# Changing a nanobody against an Mth938-like domain-containing protein

The target was a bacterial Mth938-like domain-containing protein.

Target sequence: MRPGPETGPAACYGGLMHIDSYEFGHIVIDGKSYRQDLLIWPGRILSDWWRAEGHLLQIVDVYEALAANPQVLVVGMGQPGRMQVDPALAAHLKDQGVELIALPTREACQFINRLEGKRRLAAALHLTC

Starting nanobody, numbered sequentially along the chain: DVQLQASGGGSVQAGGSLRLSCVASQNVSSFPSIGWYRQVPGSQRERVALILFGTPYYAGSVEGRFTISRDNAKNSIYLQMNNLKPEDSAVYYCRAFNGDIYWGQGTQVTVSS

A model of the two together, with the target as the first chain:
């Protein structure tokens, strides 16, 4: 049985992103500080990233990350976790076979580091409330 | 590389209509995202209307007034803008995304009261 379209090059599981630390409003990834919300996909961090609605994550907010064919989308919902995932986005992810993991951002960061190198991942991180 | 050329901007009175065109240098019909952004001086570019994975998306401020469409034979993407308002005044950019981001040159839309 042949693998589906999410099968990438053999090296794609040697993930290079590591979250060094997170605190409210401030994240350090691979030694670089960010103080705005982030959209992340293999090989790319988009640091000038805005949502159409501040506490609702919609497909229009994450399509760049989805175009990278991730196996999982990790959503950091902010701290304490007020951002919600649009049910239409959740349904789209299910239809595409993309696992959705939505957690408060501290927990999301820990989860991302556990997946590093094991799954092709994308992330949408809200850093504040 | 994909080159995009936007045209069709101009001046119109409130309530009027304009049709923007964007011609791509190659077929972009399979790209995950193609469509239109706009920018008012001093602000970030904002999404206006996109075809995302084959399905149209519209910003809430333009829904019901703007229609995105495409003609794949002409490698063209269109934005029909009806019932224009002064707050629609901006530079409009077409954009294509296939893992890389391609921007067209802007075309000015000015809506007067």
């Amino acid at each position: 049985m042949r693998p589906g379209p999410e099968t990438g090059p053999a090296a794609c599981y040697g993930g290079l992103m590591h979250i060094d630390s997170y605190e409210f409003g401030h994240i350090v990834i691979d030694g670089k500080s960010y103080r705005q919300d982030l959209l992340i996909w293999p090989g790319r961090i988009l640091s000038d990233w805005w949502r159409a609605e501040g506490h609702l994550l919609q497909i229009v907010d994450v399509y760049e990350a989805l175009a990278a064919n991730p196996q999982v989308l990790v959503v950091g919902m902010g701290q304490p976790g007020r951002m919600q995932v649009d049910p239409a986005l959740a349904a789209h992810l299910k239809d595409q076979g993309v696992e959705l993991i939505a957690l408060p951002t501290r927990e999301a960061c820990q989860f991302i580091n556990r997946l590093e190198g094991k799954r092709r991942l994308a992330a949408a991180l809200h850093l504040t409330c | 590389d994909v080159q995009l050329q936007a045209s069709g901007g101009g001046s119109v009175q409130a309530g009027g209509s304009l049709r923007l065109s964007c011609v791509a240098s190659q077929n972009v019909s399979s790209f995950p995202s193609i469509g239109w952004y706009r920018q008012v001086p001093g602000s970030q570019r904002e999404r206006v209307a996109l075809i995302l994975f084959g399905t149209p998306y519209y910003a809430g401020s333009v829904e019901g007034r703007f229609t995105i469409s495409r003609d794949n034979a002409k490698n063209s993407i269109y934005l029909q803008m009806n019932n224009l308002k002064p707050e629609d005044s901006a530079v409009y950019y077409c954009r294509a995304f296939n893992g890389d981001i391609y921007w067209g040159q802007g075309t000015q839309v000015t809506v007067s009261s």

Every structure and outcome here was predicted by computer, and none was measured in an assay.

## 1. p.Phe97Ile

We began with p.Phe97Ile, and predicted affinity fell against the starting design, our first reference. In the binder's CDR3, Phe97 had rested against Tyr63, Glu64 and Ala67 on a target helix. With isoleucine, the model could not place the binder reliably. A short, branched side chain probably could not cover the same surface as a flat ring.

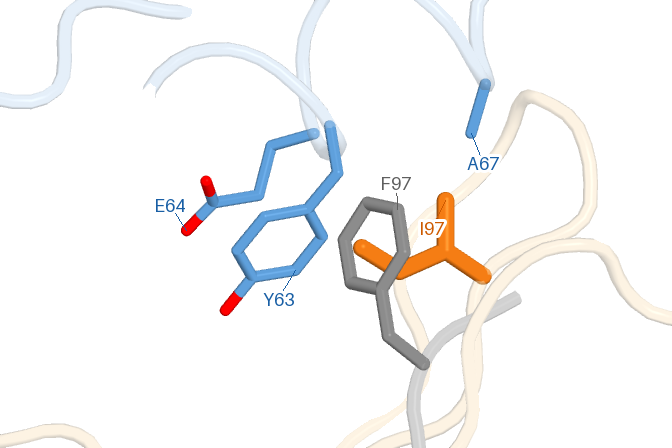
The p.Phe97Ile change beside target Tyr63, Glu64 and Ala67, with the old side chain gray, the new one orange and the target's residues blue. Each close-up shows one of several predicted models, with close polar atoms joined by dashes; some don't hold up in repeat predictions, and the text doesn't count them.

## 2. p.Leu52Arg

With p.Leu52Arg, the binder was less likely to bind, by the model. Leu52, in CDR2, had lain against target Tyr63, and the mutant found no dependable binding position. Arginine brought length and charge to a spot that seemed to suit a compact hydrophobic group.

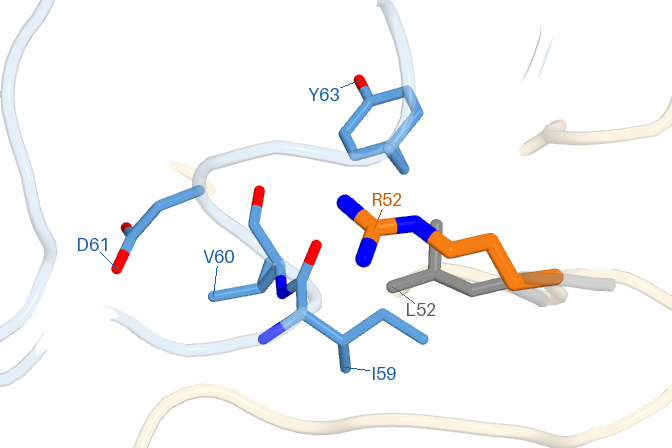
The p.Leu52Arg mutant laid onto the reference pose, near target Ile59, Val60, Asp61 and Tyr63.

## 3. p.Leu52Phe/p.Phe53Val

Next came p.Leu52Phe/p.Phe53Val, which lowered predicted affinity. Both CDR2 residues had touched target Tyr63, and the binder's placement now became uncertain. The pair stayed hydrophobic but moved the bulk from one position to its neighbor, so shape may have mattered. We could not tell which change was responsible.

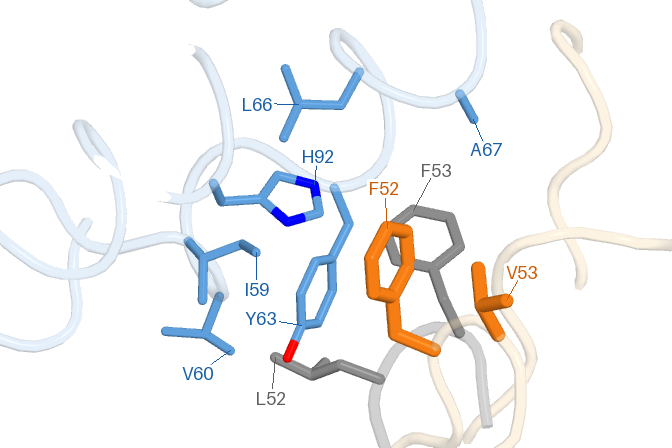
The p.Leu52Phe/p.Phe53Val changes, with target residues including Ile59, Val60, Tyr63 and His92.

## 4. p.Phe97Glu

Predicted affinity dropped with p.Phe97Glu. The ring that had covered target Tyr63, Glu64 and Ala67 was gone, and no trustworthy complex emerged. Losing that surface was a likely cause, perhaps compounded by putting a negative charge near Glu64.

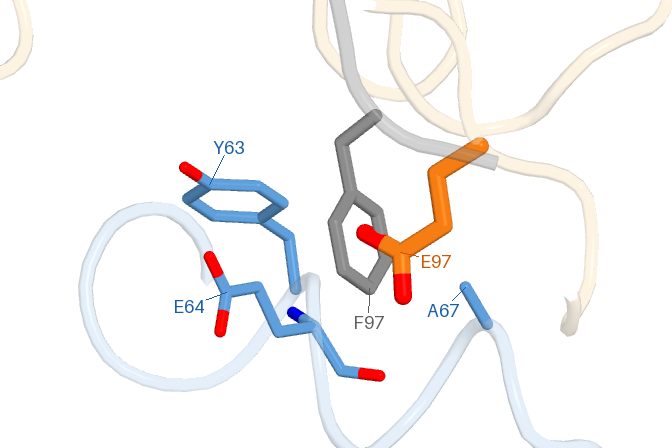
The p.Phe97Glu change beside target Tyr63, Glu64 and Ala67.

## 5. p.Ser33Tyr

The p.Ser33Tyr mutant was less likely to bind, by the model. Ser33, in CDR1, had sat against target Tyr63, whereas the mutant had no settled orientation. The space that held a serine may simply have been too tight for a ring.

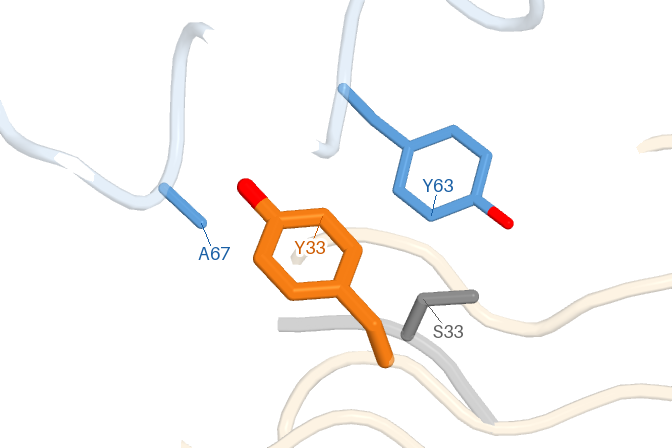
The p.Ser33Tyr mutant laid onto the reference pose, near target Tyr63 and Ala67.

## 6. p.Tyr57Leu

After p.Tyr57Leu, predicted affinity declined. Tyr57, in CDR2, had leaned on target Val60, and the model could not position the leucine mutant with confidence. Leucine is ordinarily a reasonable partner for valine, so the flatness or polar tip of tyrosine may have counted. The starting design remained the reference.

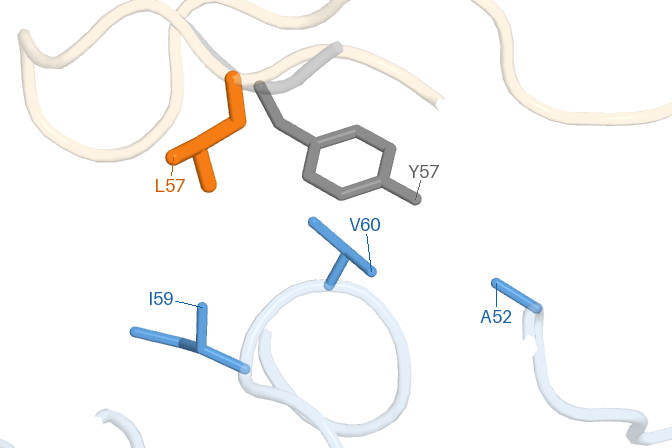
The p.Tyr57Leu change near target Ala52, Ile59 and Val60.

## 7. p.Pro32Leu

With p.Pro32Leu, predicted affinity rose sharply. Pro32, in CDR1, had made no consistent contact with the target. Leucine only grazed target Ala67, and binder Phe53 lost its contact with Tyr63, so the contacts hardly explained the gain. Proline constrains the backbone, and replacing it may have let the loop settle differently. This mutant became the reference.

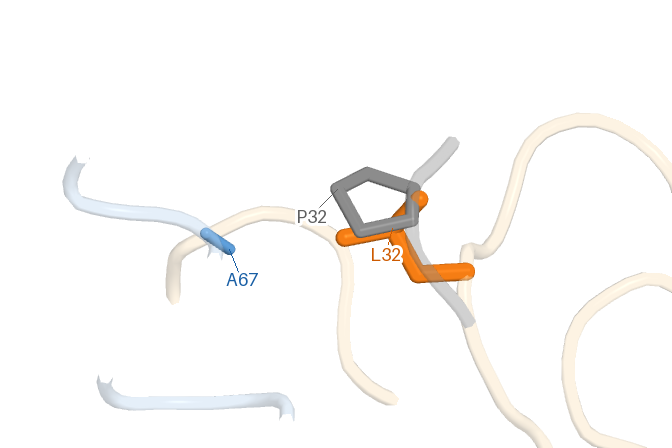
The p.Pro32Leu change beside target Ala67.

## 8. p.Leu32Ile/p.Tyr57His

For p.Leu32Ile/p.Tyr57His, predicted affinity went up. Where binder Leu32 had brushed target Ala67, Ile32 nestled against Tyr63. Binder His57 kept the contact with target Val60, offering a flat, partly polar ring as tyrosine had. Either change might have helped, and both were carried into the new reference.

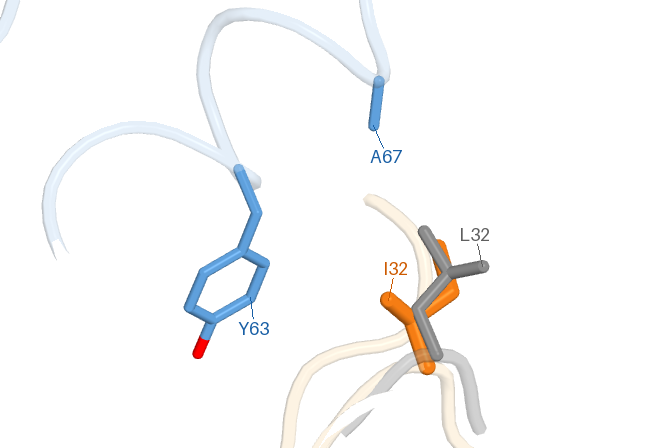
The p.Leu32Ile change beside target Tyr63 and Ala67.

## 9. p.Ile101Asp

The model judged p.Ile101Asp less likely to bind. In the reference, CDR3 residue Ile101 touched Leu46 on a target strand, while aspartate made no lasting contact. Binder Gln44 also lost its hydrogen bond to the backbone of target Trp49, and binder Glu46 left target Trp50.

New contacts, from binder Leu52 to target Ile59 and binder Phe53 to target His92, did not compensate. A short, charged side chain was presumably a poor partner for leucine.

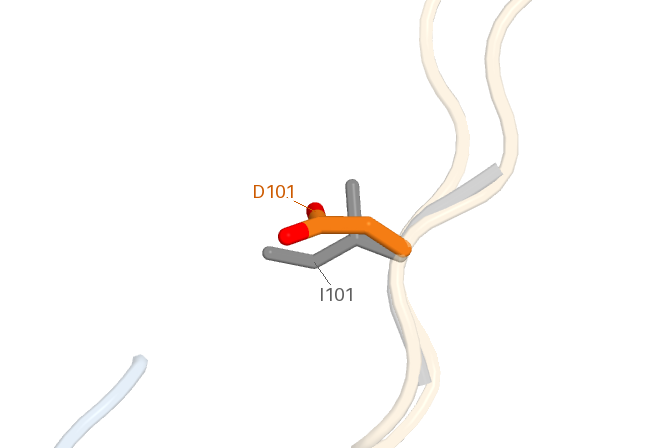
The p.Ile101Asp change with the old binder laid onto the new pose, and no target residue close enough to be drawn.

## 10. p.Leu50Lys/p.Ile101Leu

Predicted affinity fell steeply with p.Leu50Lys/p.Ile101Leu. Binder Leu50, in CDR2, had pressed against target Tyr63, and Ile101 against target Leu46. The mutant gave no reliable arrangement. Burying a lysine charge looked the more disruptive change, but neither was tested alone.

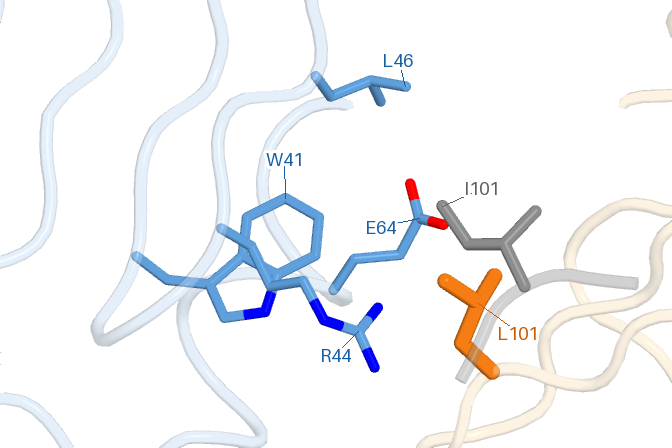
The p.Ile101Leu change near target Trp41, Arg44, Leu46 and Glu64.

## 11. p.Ser33Trp/p.Ile101Gln

The p.Ser33Trp/p.Ile101Gln mutant was far less likely to bind, by the model. In this reference, binder Ser33 both touched target Tyr63 and hydrogen-bonded to it, while Ile101 met target Leu46. The mutant could not be placed with any certainty. Tryptophan may have crowded the site, as we suspected for tyrosine, and glutamine made a hydrophobic position polar. Their effects could not be separated.

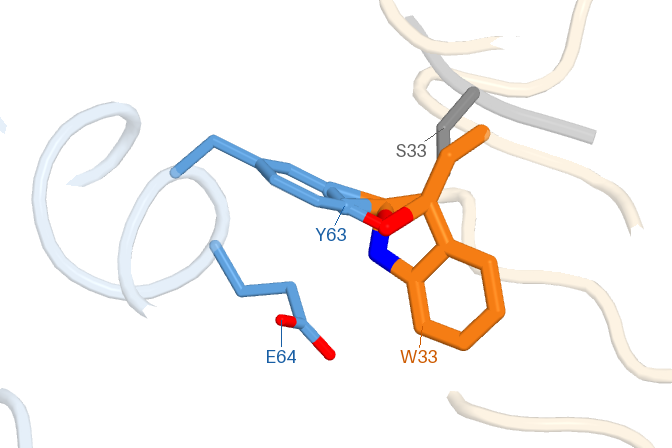
The p.Ser33Trp change beside target Tyr63 and Glu64.

## 12. p.Phe97Leu

We then came to p.Phe97Leu, and predicted affinity dropped a long way. The model no longer found a convincing complex once the ring against target Tyr63, Glu64 and Ala67 was removed. Leucine, like isoleucine, is hydrophobic, which suggested that this position needed the ring's size or shape as well.

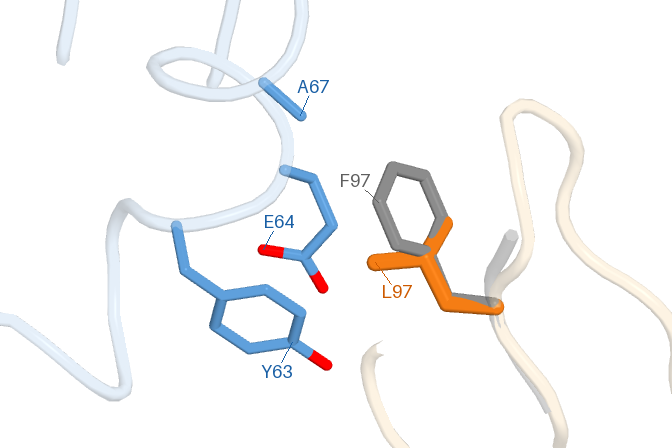
The p.Phe97Leu mutant laid onto the reference pose, beside target Tyr63, Glu64 and Ala67.

## 13. p.Phe97Ile/p.Ile101Leu

Combining p.Phe97Ile/p.Ile101Leu caused a large fall in predicted affinity. These CDR3 positions had touched the target's Tyr63 helix and Leu46, respectively, and the binder's position was now unresolved. Isoleucine at 97 had already been unfavorable in the starting design, making it a plausible cause, though leucine at 101 could have contributed.

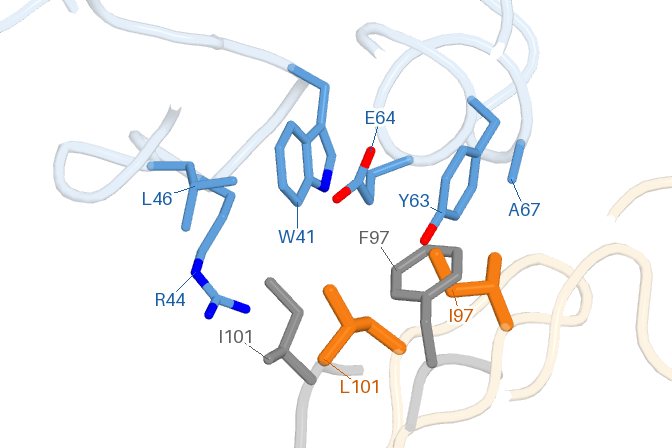
The p.Phe97Ile/p.Ile101Leu changes, with target residues including Leu46, Tyr63, Glu64 and Ala67.

## 14. p.Phe53Trp

With p.Phe53Trp, the binder was more likely to bind, by the model. Phe53 had no persistent target contact in the reference, but Trp53 reached target Ile59, Tyr63 and His92. The larger ring system apparently spanned a gap that phenylalanine left open, meeting both aliphatic and aromatic partners. This mutant became the reference.

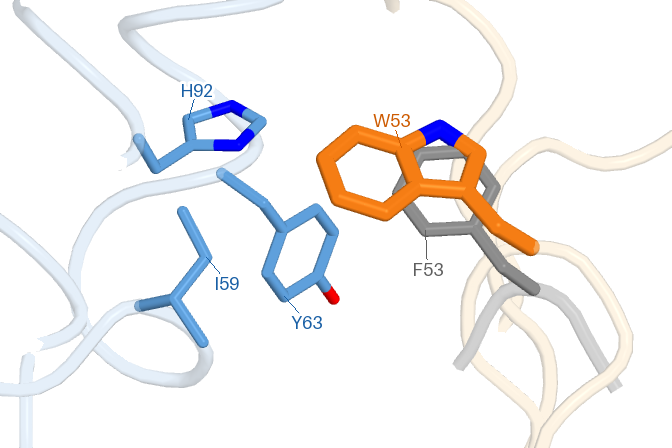
The p.Phe53Trp change beside target Ile59, Tyr63 and His92.

## 15. p.Phe97Met

The p.Phe97Met change sent predicted affinity sharply down. Methionine still touched target Tyr63 and Glu64, but lost Ala67, and the binder shifted on the target. A flexible chain seemed unable to stand in for the broad, rigid ring.

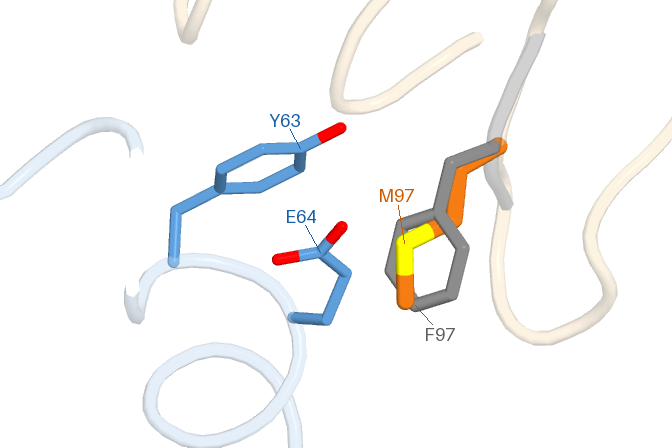
The p.Phe97Met change beside target Tyr63 and Glu64, with the old binder laid onto the new pose.

## 16. p.Arg95Glu

By the model, p.Arg95Glu made binding much less likely. Arg95, in CDR3, had hydrogen-bonded to target Tyr63 and formed a salt bridge with Glu64. Glutamate lost both interactions and put a like charge near Glu64, pairing instead with target Arg2.

The binder moved, and its Arg45 gained contacts with target Met1 and Trp50, including a backbone hydrogen bond to the latter. Meanwhile, binder Ile32 left Tyr63, and binder Glu46 and Arg47 left Trp50. The charge reversal had probably undone an anchor of the interface.

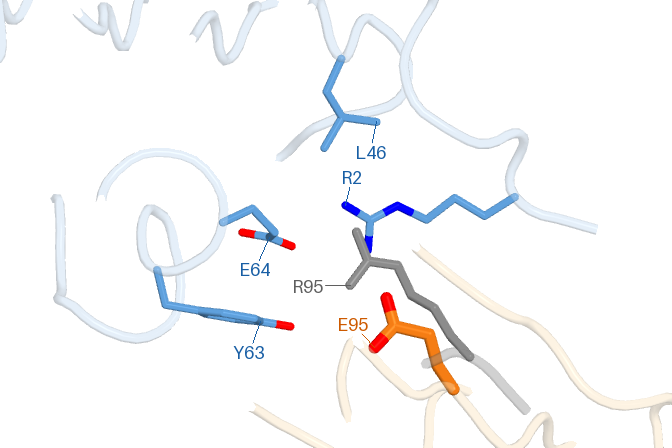
The p.Arg95Glu change among target Arg2, Leu46, Tyr63 and Glu64.

## The resulting design

The best design was mutant 14, carrying p.Pro32Ile/p.Phe53Trp/p.Tyr57His relative to the start. Its predicted affinity was far higher, and its interface was modelled with confidence.

Its sequence: DVQLQASGGGSVQAGGSLRLSCVASQNVSSFISIGWYRQVPGSQRERVALILWGTPHYAGSVEGRFTISRDNAKNSIYLQMNNLKPEDSAVYYCRAFNGDIYWGQGTQVTVSS

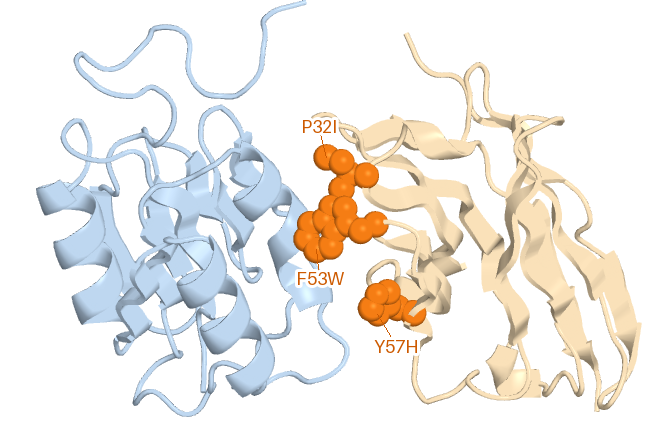
The whole final complex, with the target pale blue, the binder pale orange and the side chains that differ from the start as orange spheres.

## What the predictions favored

Target Tyr63 was the center of the interface, surrounded by binder Ile32, Ser33, Leu50, Leu52, Trp53, Arg95 and Phe97. The predictions favored phenylalanine at 97 over every replacement tried, and a positive Arg95 opposite target Glu64. They also favored a branched hydrophobic residue at 32, a small one able to hydrogen-bond at 33, leucines at 50 and 52, and tryptophan at 53 to reach target Ile59 and His92. A polar ring at 57 appeared to suit target Val60, as Ile101 suited target Leu46.

The binder's framework supplied another patch, though none of it was varied. Its Arg45 and Arg47 formed salt bridges with target Asp48 and Asp61, respectively. Its Glu46 and Arg47 lay against target Trp50, while Gln44 and Arg47 hydrogen-bonded to the target backbone at Trp49 and Val60.

The predictions argued against proline at 32, bulk at 33, leucine at 57, an acid at 95 or 101, a positive charge at 52 and possibly 50, and giving up the ring at 97.